Any binder for this site meets a mixed surface. Helices offer greasy patches broken up by acidic side chains, and beside them runs a polar loop whose backbone groups also need partners. A good interface has to cover the nonpolar parts without stranding the charged and polar ones. The target is 8054_t:CDS:1, a protein from the fungus Ambispora, and the sequence used here may be only one domain of it. The binder is an antibody Fv, a heavy-chain and a light-chain variable domain.

Target sequence: MTVHTILLIQKTNSRSTRTWFDYSTVALATEAIIAMHEARLTEQYPNLSHINYSVDQLLSFIDEHQEFHALVYDQNLKAYMPRDRNWVKEKVVGHLRRNLQQQNSMELDQPTKEKL

Starting binder sequence: VH: DVQLQESGPSLVKPSQTLSLTCSVTGDLLSNLYRSWIRKFPGNRLEYMGYVFLSGISGYNPSLKSRISITRDTSKNQYYLDLNSVTTEDTATYYCANGDLEYWGQGTLVTVSA VL: DIVLTQSPATLSVTPGNSVSLSCRASQSVDKYLHWYQQKSHESPRLLIKYASESLSGIPSRFSGSGSGTDFTLSINSVETEDFGMYFCQQLFNKPSTFGGGTKLEIK

In silico complex, binder last:
Amino acid sequence: MTVHTILLIQKTNSRSTRTWFDYSTVALATEAIIAMHEARLTEQYPNLSHINYSVDQLLSFIDEHQEFHALVYDQNLKAYMPRDRNWVKEKVVGHLRRNLQQQNSMELDQPTKEKL
Amino acid sequence: DVQLQESGPSLVKPSQTLSLTCSVTGDLLSNLYRSWIRKFPGNRLEYMGYVFLSGISGYNPSLKSRISITRDTSKNQYYLDLNSVTTEDTATYYCANGDLEYWGQGTLVTVSA
Amino acid sequence: DIVLTQSPATLSVTPGNSVSLSCRASQSVDKYLHWYQQKSHESPRLLIKYASESLSGIPSRFSGSGSGTDFTLSINSVETEDFGMYFCQQLFNKPSTFGGGTKLEIK
């Protein structure tokens, strides 16, 4: 299901740090946010051999930005609905919980089709 | 309760590629990447590398371009590929979570002609 | 690579006594050092994080100390289930490295 999603980000108080990214789904936008955090960690700690992080640290990554919002296309309104920082955080956490818990349950009950 | 389990062949011939899978269940949201470690005969441990949830990876330089660590988030599985193996790659291979708090049971891989 | 030297290689102890295991790094690793226990036919078990941080589910008789290059794992009143191998690991610089281990055995 395609739900076009635009991330609007400003890293610091400077307007020169404003940028945007677009994705065909909310899930792809959340995956991109995770990738942004992980890439930043590898850049900040290039010599460390282990860079563990928690979901709380991922959420703090979002909070470190001056602005972090989304515009999400709504087919019924034929318009982009603005979504604030808290909505974005909830979608990131929900994405992680659904994927990790759903995949674990599916692996225990139903082997993946790729293995058959 | 996090559980990790390694699977793959127990015998690999020299010059072939060693391929292992780590299957993870019960994962906690506090540990979002996976590592591979091996233990040689004689109790020597070697950290091989890691992969993040996004697919970003980092490797032990001693393994150079022979190693590839990847993942499939839809299956909650993580993979080790080690190319061009020799008898010196004979070891017990472990996967572990990001802070190495939970380890798999280990799988012995023997490289022999 | 940062070399971790563990001493002694083997430590024989009567249950109930206390012991200390040493890990020395070839250069400073700050507090980025972990301790592991590995019993026969088992996987390694993380005992201590970042030199001295305790973990839920690890008996309080295990404690760690040190920073920089010199680190100690202490076991107060060794119990029979404590026998096995102990490893230190540095996480300060790539590649992460392990010590050669200390075998704790019954006297």

Residues are numbered sequentially along each chain, not by an antibody scheme. The structures are computer models, and every verdict on binding is a prediction drawn from them, not a measurement.

In the starting model, the heavy chain lies over the target's helices and much of its loop, while the light chain meets the loop around Pro46 to His50. Each trial makes one or more mutations in the incumbent, the best design so far, and replaces it only if the prediction improves.

Q: The first trial makes one mutation, heavy-chain Ile56→Asn. Ile56 sits in CDR-H2 and rests against the target's Glu38 and Ala39. Can a polar side chain of similar size take over?

A: The mutant is expected to be a much weaker binder, so the incumbent stays. Asn56 is not placed reliably in the model, so no new contacts can be read from it. A likely reason is that polar Asn is a poor substitute for a nonpolar side chain beside Ala39.

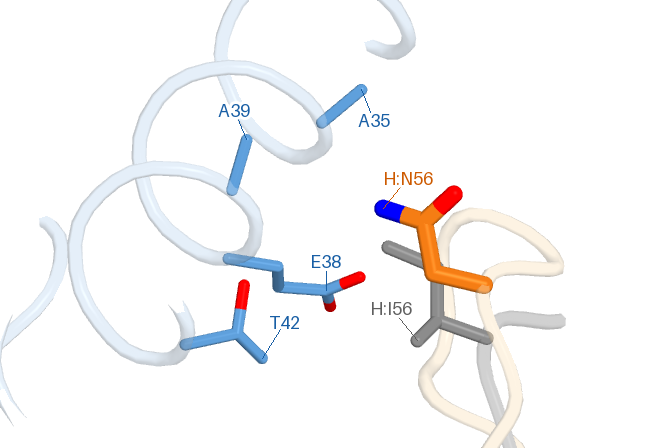
Heavy-chain Ile56→Asn near the target's Ala35, Glu38, Ala39 and Thr42, with the old side chain in gray, the new one in orange and target residues in blue. These views use one predicted model apiece and draw its polar contacts as dashes; the discussion ignores those that don't recur across predictions.

Q: Next comes heavy-chain Leu53→Tyr, also in CDR-H2. Leu53 touches only the target's Ile34. What might a larger side chain with an aromatic ring and a hydroxyl do here?

A: Predicted affinity is higher, and Tyr53 joins the incumbent. Tyr53 keeps Ile34 and adds the target's Leu96, Asn99 and Leu100. Its side chain hydrogen-bonds to His95 and Asn99, and its backbone to Glu38. Tyr probably suits this spot because its ring can cover nonpolar residues while its hydroxyl meets polar ones.

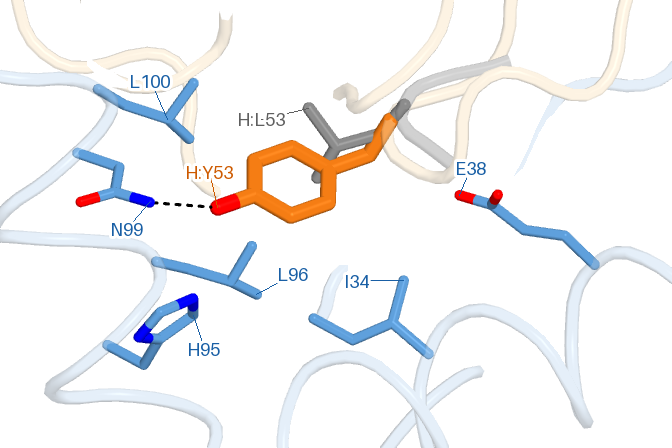
Heavy-chain Leu53→Tyr, with the target's Ile34, Glu38, His95, Leu96, Asn99 and Leu100.

Q: Two CDR-H1 mutations now arrive together, heavy-chain Leu29→Tyr and Tyr33→Met. Leu29 pairs backbone to backbone with the target's Val55 and lies against Val55, Leu96 and Arg97. Tyr33 covers His50 and Ile51. Does the exchange pay?

A: The prediction calls it roughly level, and the incumbent is kept. Tyr29 holds on to Val55 alone, while Met33 still covers His50 and Ile51. Perhaps Met, being nonpolar and fairly large, stands in adequately for Tyr33, but the pair cannot show what either mutation does alone.

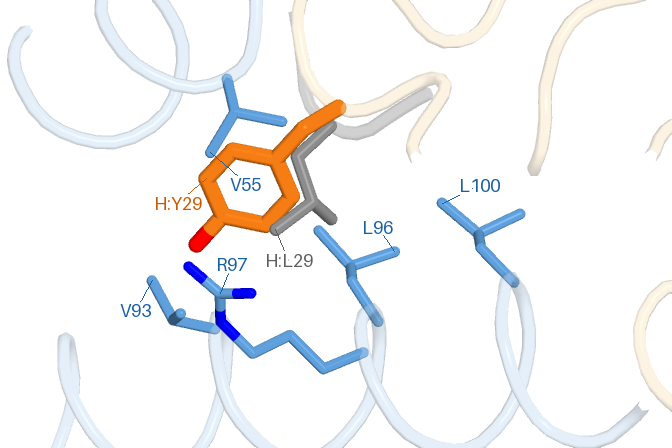
Heavy-chain Leu29→Tyr, with the target's Val55, Val93, Leu96, Arg97 and Leu100.

Q: This trial combines heavy-chain Tyr33→Ala and Gly58→Ser with light-chain Phe92→Tyr. Tyr33 covers the target's His50 and Ile51, Gly58 has no lasting contact, and Phe92 only grazes Asn47, Leu48 and Ser49. What happens when a large side chain gives way to a very small one?

A: The triple mutant comes out ahead in the prediction, and all three mutations are carried forward. Ala33 now meets the target's Asn52, partly through a backbone hydrogen bond. Neighboring Leu32 gains backbone hydrogen bonds to Asn52 and the target's Tyr53, and Tyr50 reaches His50. Ser58 and Tyr92 contact the target no more than before. The smaller residue at 33 may let the loop sit closer, though the gain belongs to the set.

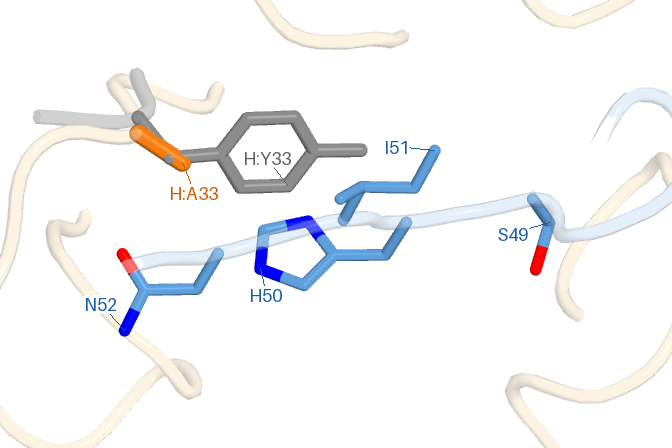
Heavy-chain Tyr33→Ala, with the target's Ser49, His50, Ile51 and Asn52.

Q: Three heavy-chain mutations follow: Leu29→Ile, Arg34→Trp and Tyr53→Leu. Leu29 holds Val55, Leu96 and Arg97 as before, and Arg34 just brushes the target's Leu100. Binder Tyr53 hydrogen-bonds to Glu31, His95 and Asn99 and covers Glu31, Ile34, Leu96 and Leu100. How does the set fare?

A: It is expected to be a much weaker binder, and the incumbent stands. Ile29 keeps only Val55, Trp34 finds no lasting contact, and Leu53 retains just its backbone hydrogen bond to Glu38. Leu cannot hydrogen-bond through its side chain, which probably accounts for part of the loss, but the three effects cannot be separated.

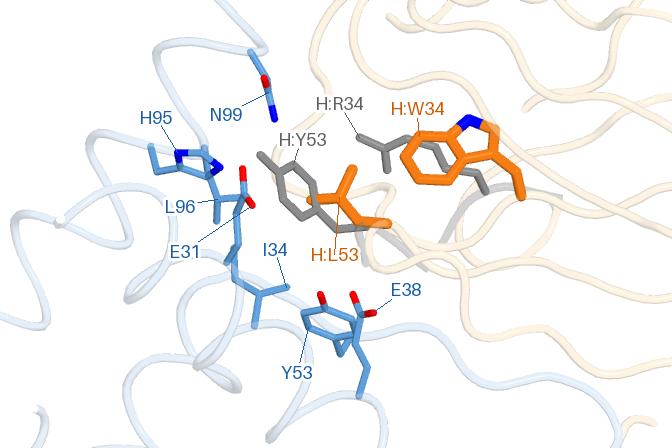
Heavy-chain Tyr53→Leu and Arg34→Trp, with the target's Glu31, Ile34, Glu38, Tyr53, His95, Leu96 and Asn99.

Q: Now two conservative mutations, heavy-chain Ser30→Thr and light-chain Tyr32→Phe. Ser30 has only light contact with the target's Asn52, Tyr53 and Ser54, while light-chain Tyr32 rests on Leu48. One gains a methyl group and the other loses a hydroxyl. Do such small steps matter?

A: Predicted affinity is much lower, so neither is kept. Thr30 still has only light contacts, Phe32 loses its hold on Leu48, and heavy-chain Asn76 drops a hydrogen bond to the backbone of the target's Leu100. These changes look too modest to explain so large a fall.

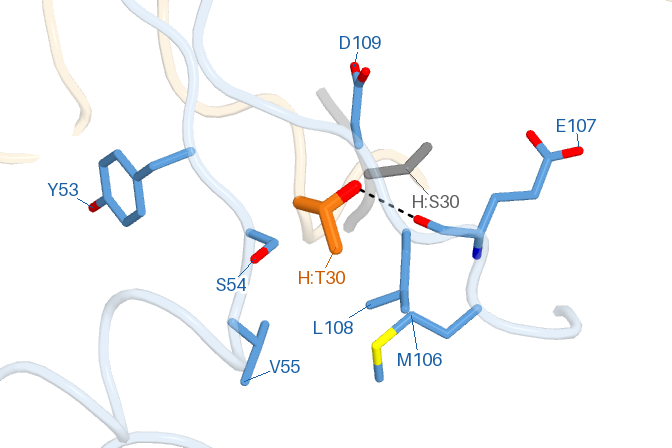
Heavy-chain Ser30→Thr, with the old binder laid onto the new pose, near the target's Tyr53, Ser54, Val55, Met106, Glu107, Leu108 and Asp109.

Q: The next pair is heavy-chain Ser54→His and Gly98→Asn. Ser54 lies against the target's Ala35 and hydrogen-bonds to Glu38 through both side chain and backbone. Gly98, in CDR-H3, gives His50 a backbone hydrogen bond. Would larger polar side chains do more?

A: The pair falls far behind in the prediction, and the incumbent remains. Yet both newcomers make contacts: His54 hydrogen-bonds to Glu31, and Asn98 to Asn52 and the backbone of Ile51. Meanwhile Ala33 loses Asn52 and Tyr50 loses His50. Perhaps the added bulk disturbs a close fit, but the contacts alone do not settle it.

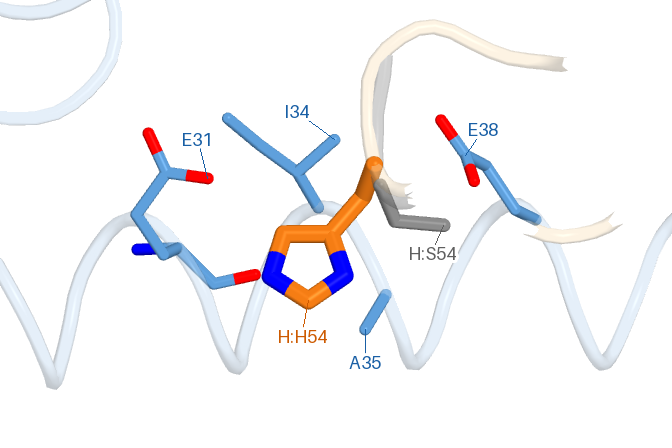
Heavy-chain Ser54→His, with the target's Glu31, Ile34, Ala35 and Glu38.

Q: Here heavy-chain Tyr50→Phe and Phe52→Val are joined by light-chain Leu91→Asn. Tyr50 covers the target's His50. Phe52 spans Glu38, Thr42, Ile51 and the target's Tyr53. Leu91 touches His50 and hydrogen-bonds to Ser49 through its backbone. What becomes of the three together?

A: The trio is expected to be a much weaker binder and is dropped. Phe50 actually spreads over Ser49, His50 and Ile51, and Asn91 hydrogen-bonds to the backbones of Ser49 and His50. Val52, however, keeps only Glu38. Val is much smaller than Phe, a plausible source of lost coverage, though the trial does not isolate it.

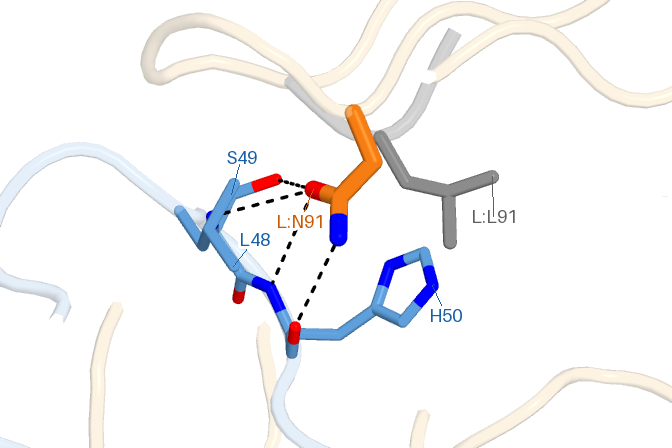
Light-chain Leu91→Asn, with the target's Leu48, Ser49 and His50.

Q: Light-chain Leu91→Pro is tried alone. Leu91, in CDR-L3, touches His50 and makes a backbone hydrogen bond to Ser49. Can a rigid residue serve here?

A: Predicted affinity is lower, and Leu91 stays. Pro91 still touches His50 and hydrogen-bonds to Ser49 through its backbone. The losses lie elsewhere: heavy-chain Tyr47 and Gly98 each give up a hydrogen bond to His50, and light-chain Tyr32 leaves Leu48. Proline's rigidity may shift the loop slightly and unsettle these neighbors.

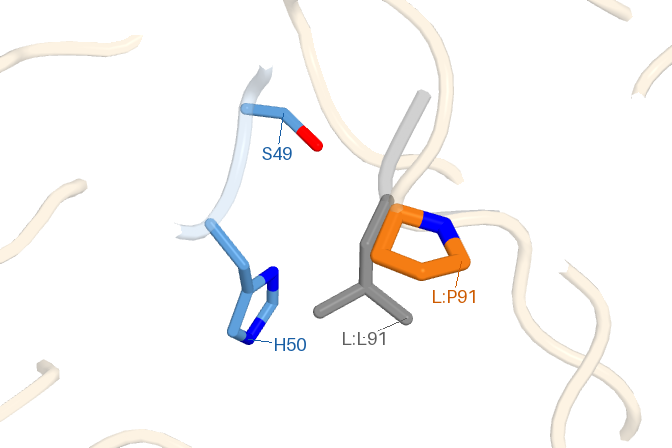
Light-chain Leu91→Pro, with the target's Ser49 and His50.

Q: Another trio pairs heavy-chain Tyr50→Ser with light-chain Tyr32→Ala and Tyr92→Phe. Tyr50 covers the target's His50, light-chain Tyr32 rests on Leu48, and Tyr92 skims Asn47, Leu48 and Ser49. What does trimming these tyrosines do?

A: The trimmed design comes out behind in the prediction, and the incumbent holds. Ser50 has only slight contact with His50, Ala32 has none that lasts, and Phe92 skims the same residues as Tyr92. Two small side chains probably leave part of the loop less covered, but the blame cannot be divided.

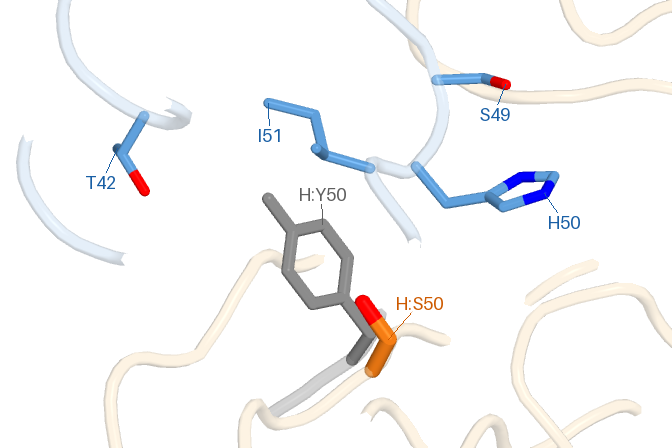
Heavy-chain Tyr50→Ser, with the target's Thr42, Ser49, His50 and Ile51.

Q: Heavy-chain Ala33→Arg stands alone. Ala33 lies against the target's Asn52 and gives it a backbone hydrogen bond. Might a long, positively charged side chain find more partners?

A: It does find partners, yet it is expected to be a much weaker binder, and Ala33 stays. Arg33 hydrogen-bonds to the backbones of Ser49 and Ile51 and still touches Asn52. In exchange, Leu32 loses its hydrogen bond to Asn52, and Tyr47 and Tyr50 lose contacts with His50. A long, charged side chain probably disrupts its neighbors here.

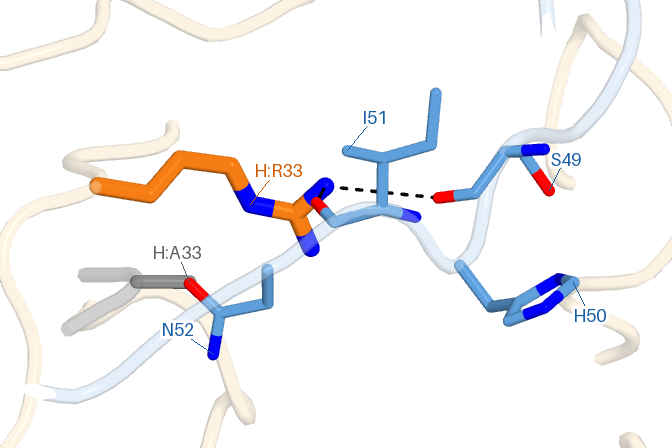
Heavy-chain Ala33→Arg, with the target's Ser49, His50, Ile51 and Asn52.

Q: Two neighbors in CDR-L3 change together, light-chain Pro95→Leu and Ser96→Gly. Both have only slight contact with the target's Ser49. Can residues at the rim of the interface shift the outcome?

A: The double mutant is predicted to bind more strongly, and both mutations enter the incumbent. Leu95 has no lasting contact, and Gly96 touches Ser49 as lightly as Ser96 did. Heavy-chain Asn31 gains Asn52, and Tyr47 and Tyr50 gain Ser49, while Tyr47 and binder Tyr53 each lose a hydrogen bond. This mixed exchange does not clearly explain the gain.

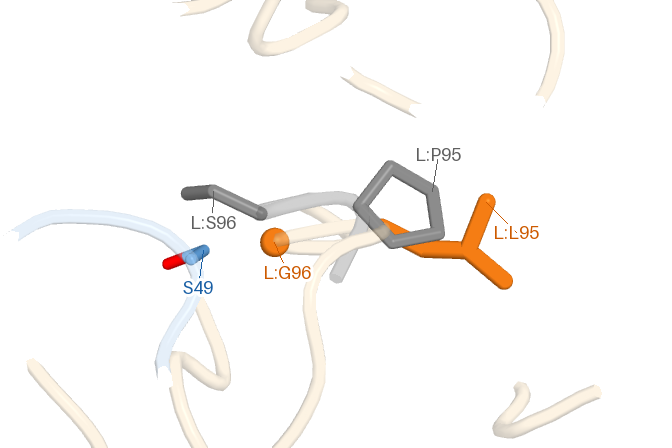
Light-chain Pro95→Leu and Ser96→Gly, with the target's Ser49.

Q: Three heavy-chain mutations come next: Leu29→Phe, Ala33→Gly and Phe52→His. Leu29 holds Val55, Leu96 and Arg97, Ala33 gives Asn52 a backbone hydrogen bond, and Phe52 covers Glu38, Leu41, Thr42, Ile51 and the target's Tyr53. Is this a better arrangement?

A: Much worse, according to the prediction, and the incumbent is unchanged. Phe29 keeps its three neighbors and adds the target's Leu100, but Gly33 has no steady contact and His52 keeps only Glu38 and Ile51. His is more polar than Phe, which may suit this partly nonpolar pocket less well. The trial cannot assign the loss to one mutation.

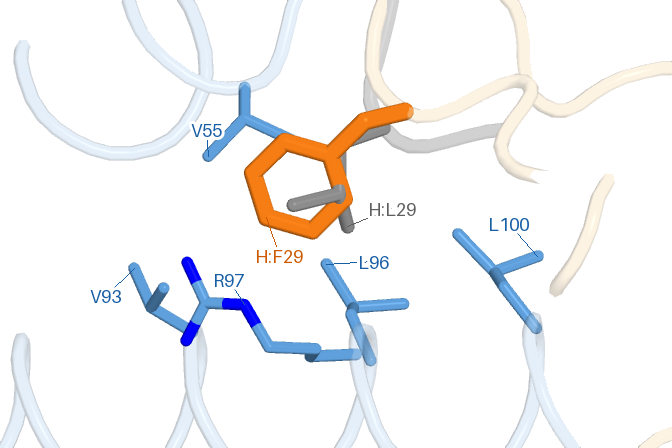
Heavy-chain Leu29→Phe, with the target's Val55, Val93, Leu96, Arg97 and Leu100.

Q: Heavy-chain Phe52→Ile tests this position by itself. Phe52 still spans Glu38, Leu41, Thr42, Ile51 and the target's Tyr53. Is a nonpolar side chain enough, or does the ring matter?

A: The Ile variant is expected to be a much weaker binder, so Phe52 remains. Ile52 reaches only Glu38 and Ile51. Tyr47 and Tyr50 pick up contacts with Leu48, but Tyr47 gives up Ser49 and His50. Ile is nonpolar too, so the likely shortfall is the size and flat aromatic surface of Phe.

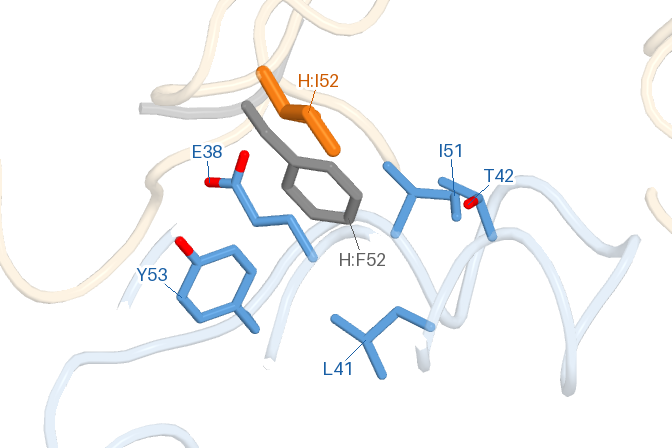
Heavy-chain Phe52→Ile, with the target's Glu38, Leu41, Thr42, Ile51 and Tyr53.

Q: Heavy-chain Ile56→Leu now joins light-chain His34→Phe and Gln90→Leu. Ile56 rests against Glu38 and Ala39, while His34 and Gln90 have only faint contact with His50 and Ser49. Is Leu close enough to Ile, and do the light-chain mutations help?

A: The combination lands far behind in the prediction, and none of it is kept. The whole binder shifts on the target, and none of the three new side chains makes a lasting contact. Binder Tyr53 also loses its hydrogen bond to Glu31. With three mutations and a moved pose, the contacts cannot show which one is responsible.

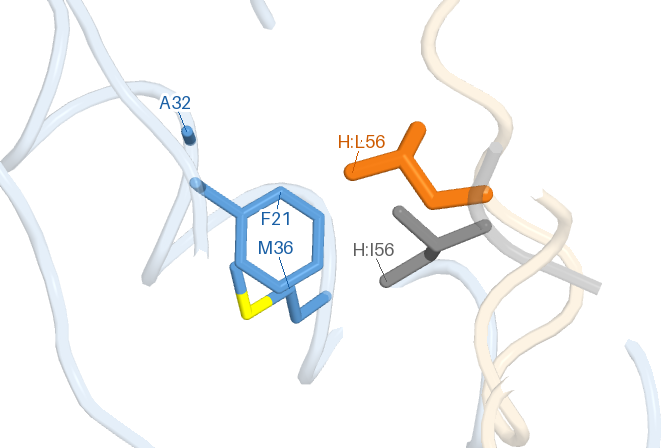
Heavy-chain Ile56→Leu, with the old binder laid onto the new pose, near the target's Phe21, Ala32 and Met36.

Q: Heavy-chain Tyr53→Leu returns, this time with light-chain Tyr32→Thr. Binder Tyr53 hydrogen-bonds to Glu31 and Asn99 and covers Glu31, Ile34, Leu96 and Leu100, and light-chain Tyr32 rests on Leu48. How much does losing both tyrosines cost?

A: Almost nothing, by this prediction: the two designs are about even, and the incumbent stays. Leu53 still covers Ile34 and Leu100 and keeps its backbone hydrogen bond to Glu38, while Thr32 has slight contact with Leu48. Tyr50 gains Ile51, and heavy-chain Gly98 and light-chain Gln89 gain hydrogen bonds to His50. These new contacts may offset the lost ones.

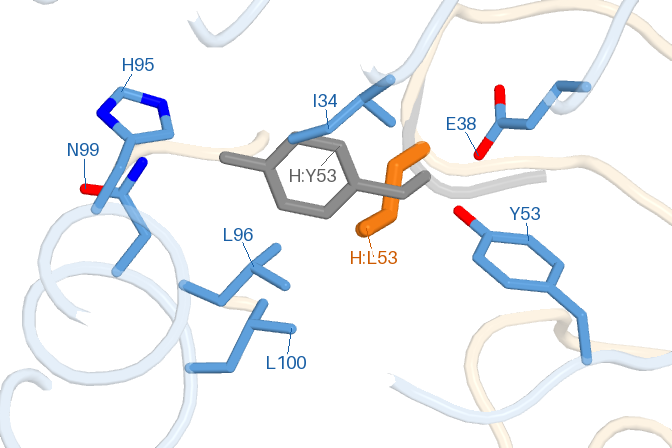
Heavy-chain Tyr53→Leu, with the target's Ile34, Glu38, Tyr53, His95, Leu96, Asn99 and Leu100.

Q: Two adjacent CDR-H2 mutations, heavy-chain Phe52→Tyr and Tyr53→Val, are made together. Phe52 covers Glu38, Leu41, Thr42, Ile51 and the target's Tyr53, and binder Tyr53 has the contacts just described. Can the ring and hydroxyl simply move one place along?

A: Predicted affinity is much lower, and the incumbent stands. Neither new side chain is placed reliably, so there are no contacts to interpret. Val is small and cannot hydrogen-bond through its side chain, a possible part of the loss, but Tyr52 is never separated from it.

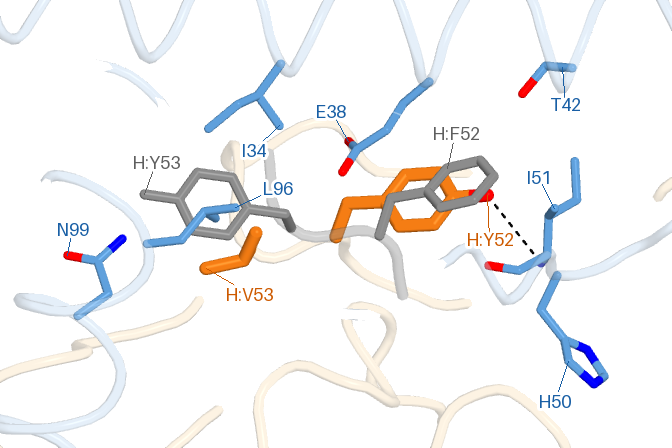
Heavy-chain Phe52→Tyr and Tyr53→Val, with the target's Ile34, Glu38, Thr42, His50, Ile51, Leu96 and Asn99.

The best design overall is therefore the incumbent formed by light-chain Pro95→Leu and Ser96→Gly. It also carries heavy-chain Leu53→Tyr, Tyr33→Ala and Gly58→Ser, and light-chain Phe92→Tyr. It is predicted to bind far more strongly than the starting design.

Best design sequence: VH: DVQLQESGPSLVKPSQTLSLTCSVTGDLLSNLARSWIRKFPGNRLEYMGYVFYSGISSYNPSLKSRISITRDTSKNQYYLDLNSVTTEDTATYYCANGDLEYWGQGTLVTVSA VL: DIVLTQSPATLSVTPGNSVSLSCRASQSVDKYLHWYQQKSHESPRLLIKYASESLSGIPSRFSGSGSGTDFTLSINSVETEDFGMYFCQQLYNKLGTFGGGTKLEIK

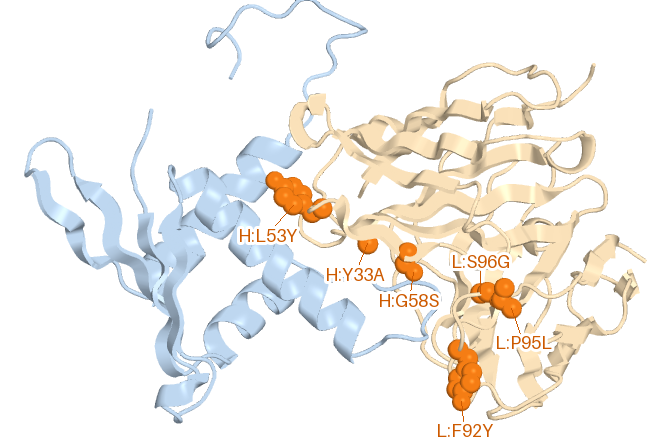
The whole final complex, with the target in pale blue, the binder in pale orange and the side chains that differ from the start as orange spheres.

What does this target want from a binder? The predictions favor a heavy-chain CDR-H2 that covers the helices with well-fitted, mostly nonpolar side chains. Position 52 gives the firmest lesson: keep Phe, since Ile alone costs much, and Val, His and Tyr each appear only in combinations that fall far behind. At 56, keep Ile and avoid polar Asn. Leu looks no safer there, though it was never tried alone. At 53, Tyr beats Leu in the starting design, but Leu later draws level alongside a light-chain mutation, so the advantage depends on context. Ser54 suits its place by Ala35 and Glu38, and His there is unproven.

In CDR-H1, the predictions favor Ala at 33 and warn against Arg, even though Arg gains hydrogen bonds. Leu29 is a sound default whose replacements were never isolated. Along the target's loop, light-chain Leu91 is preferred to Pro, while the value of heavy-chain Tyr50 and light-chain Tyr32 remains unsettled. Light-chain Leu95 and Gly96 help as a pair, for reasons the contacts do not show. Above all, a new contact is worth having only if its neighbors keep theirs.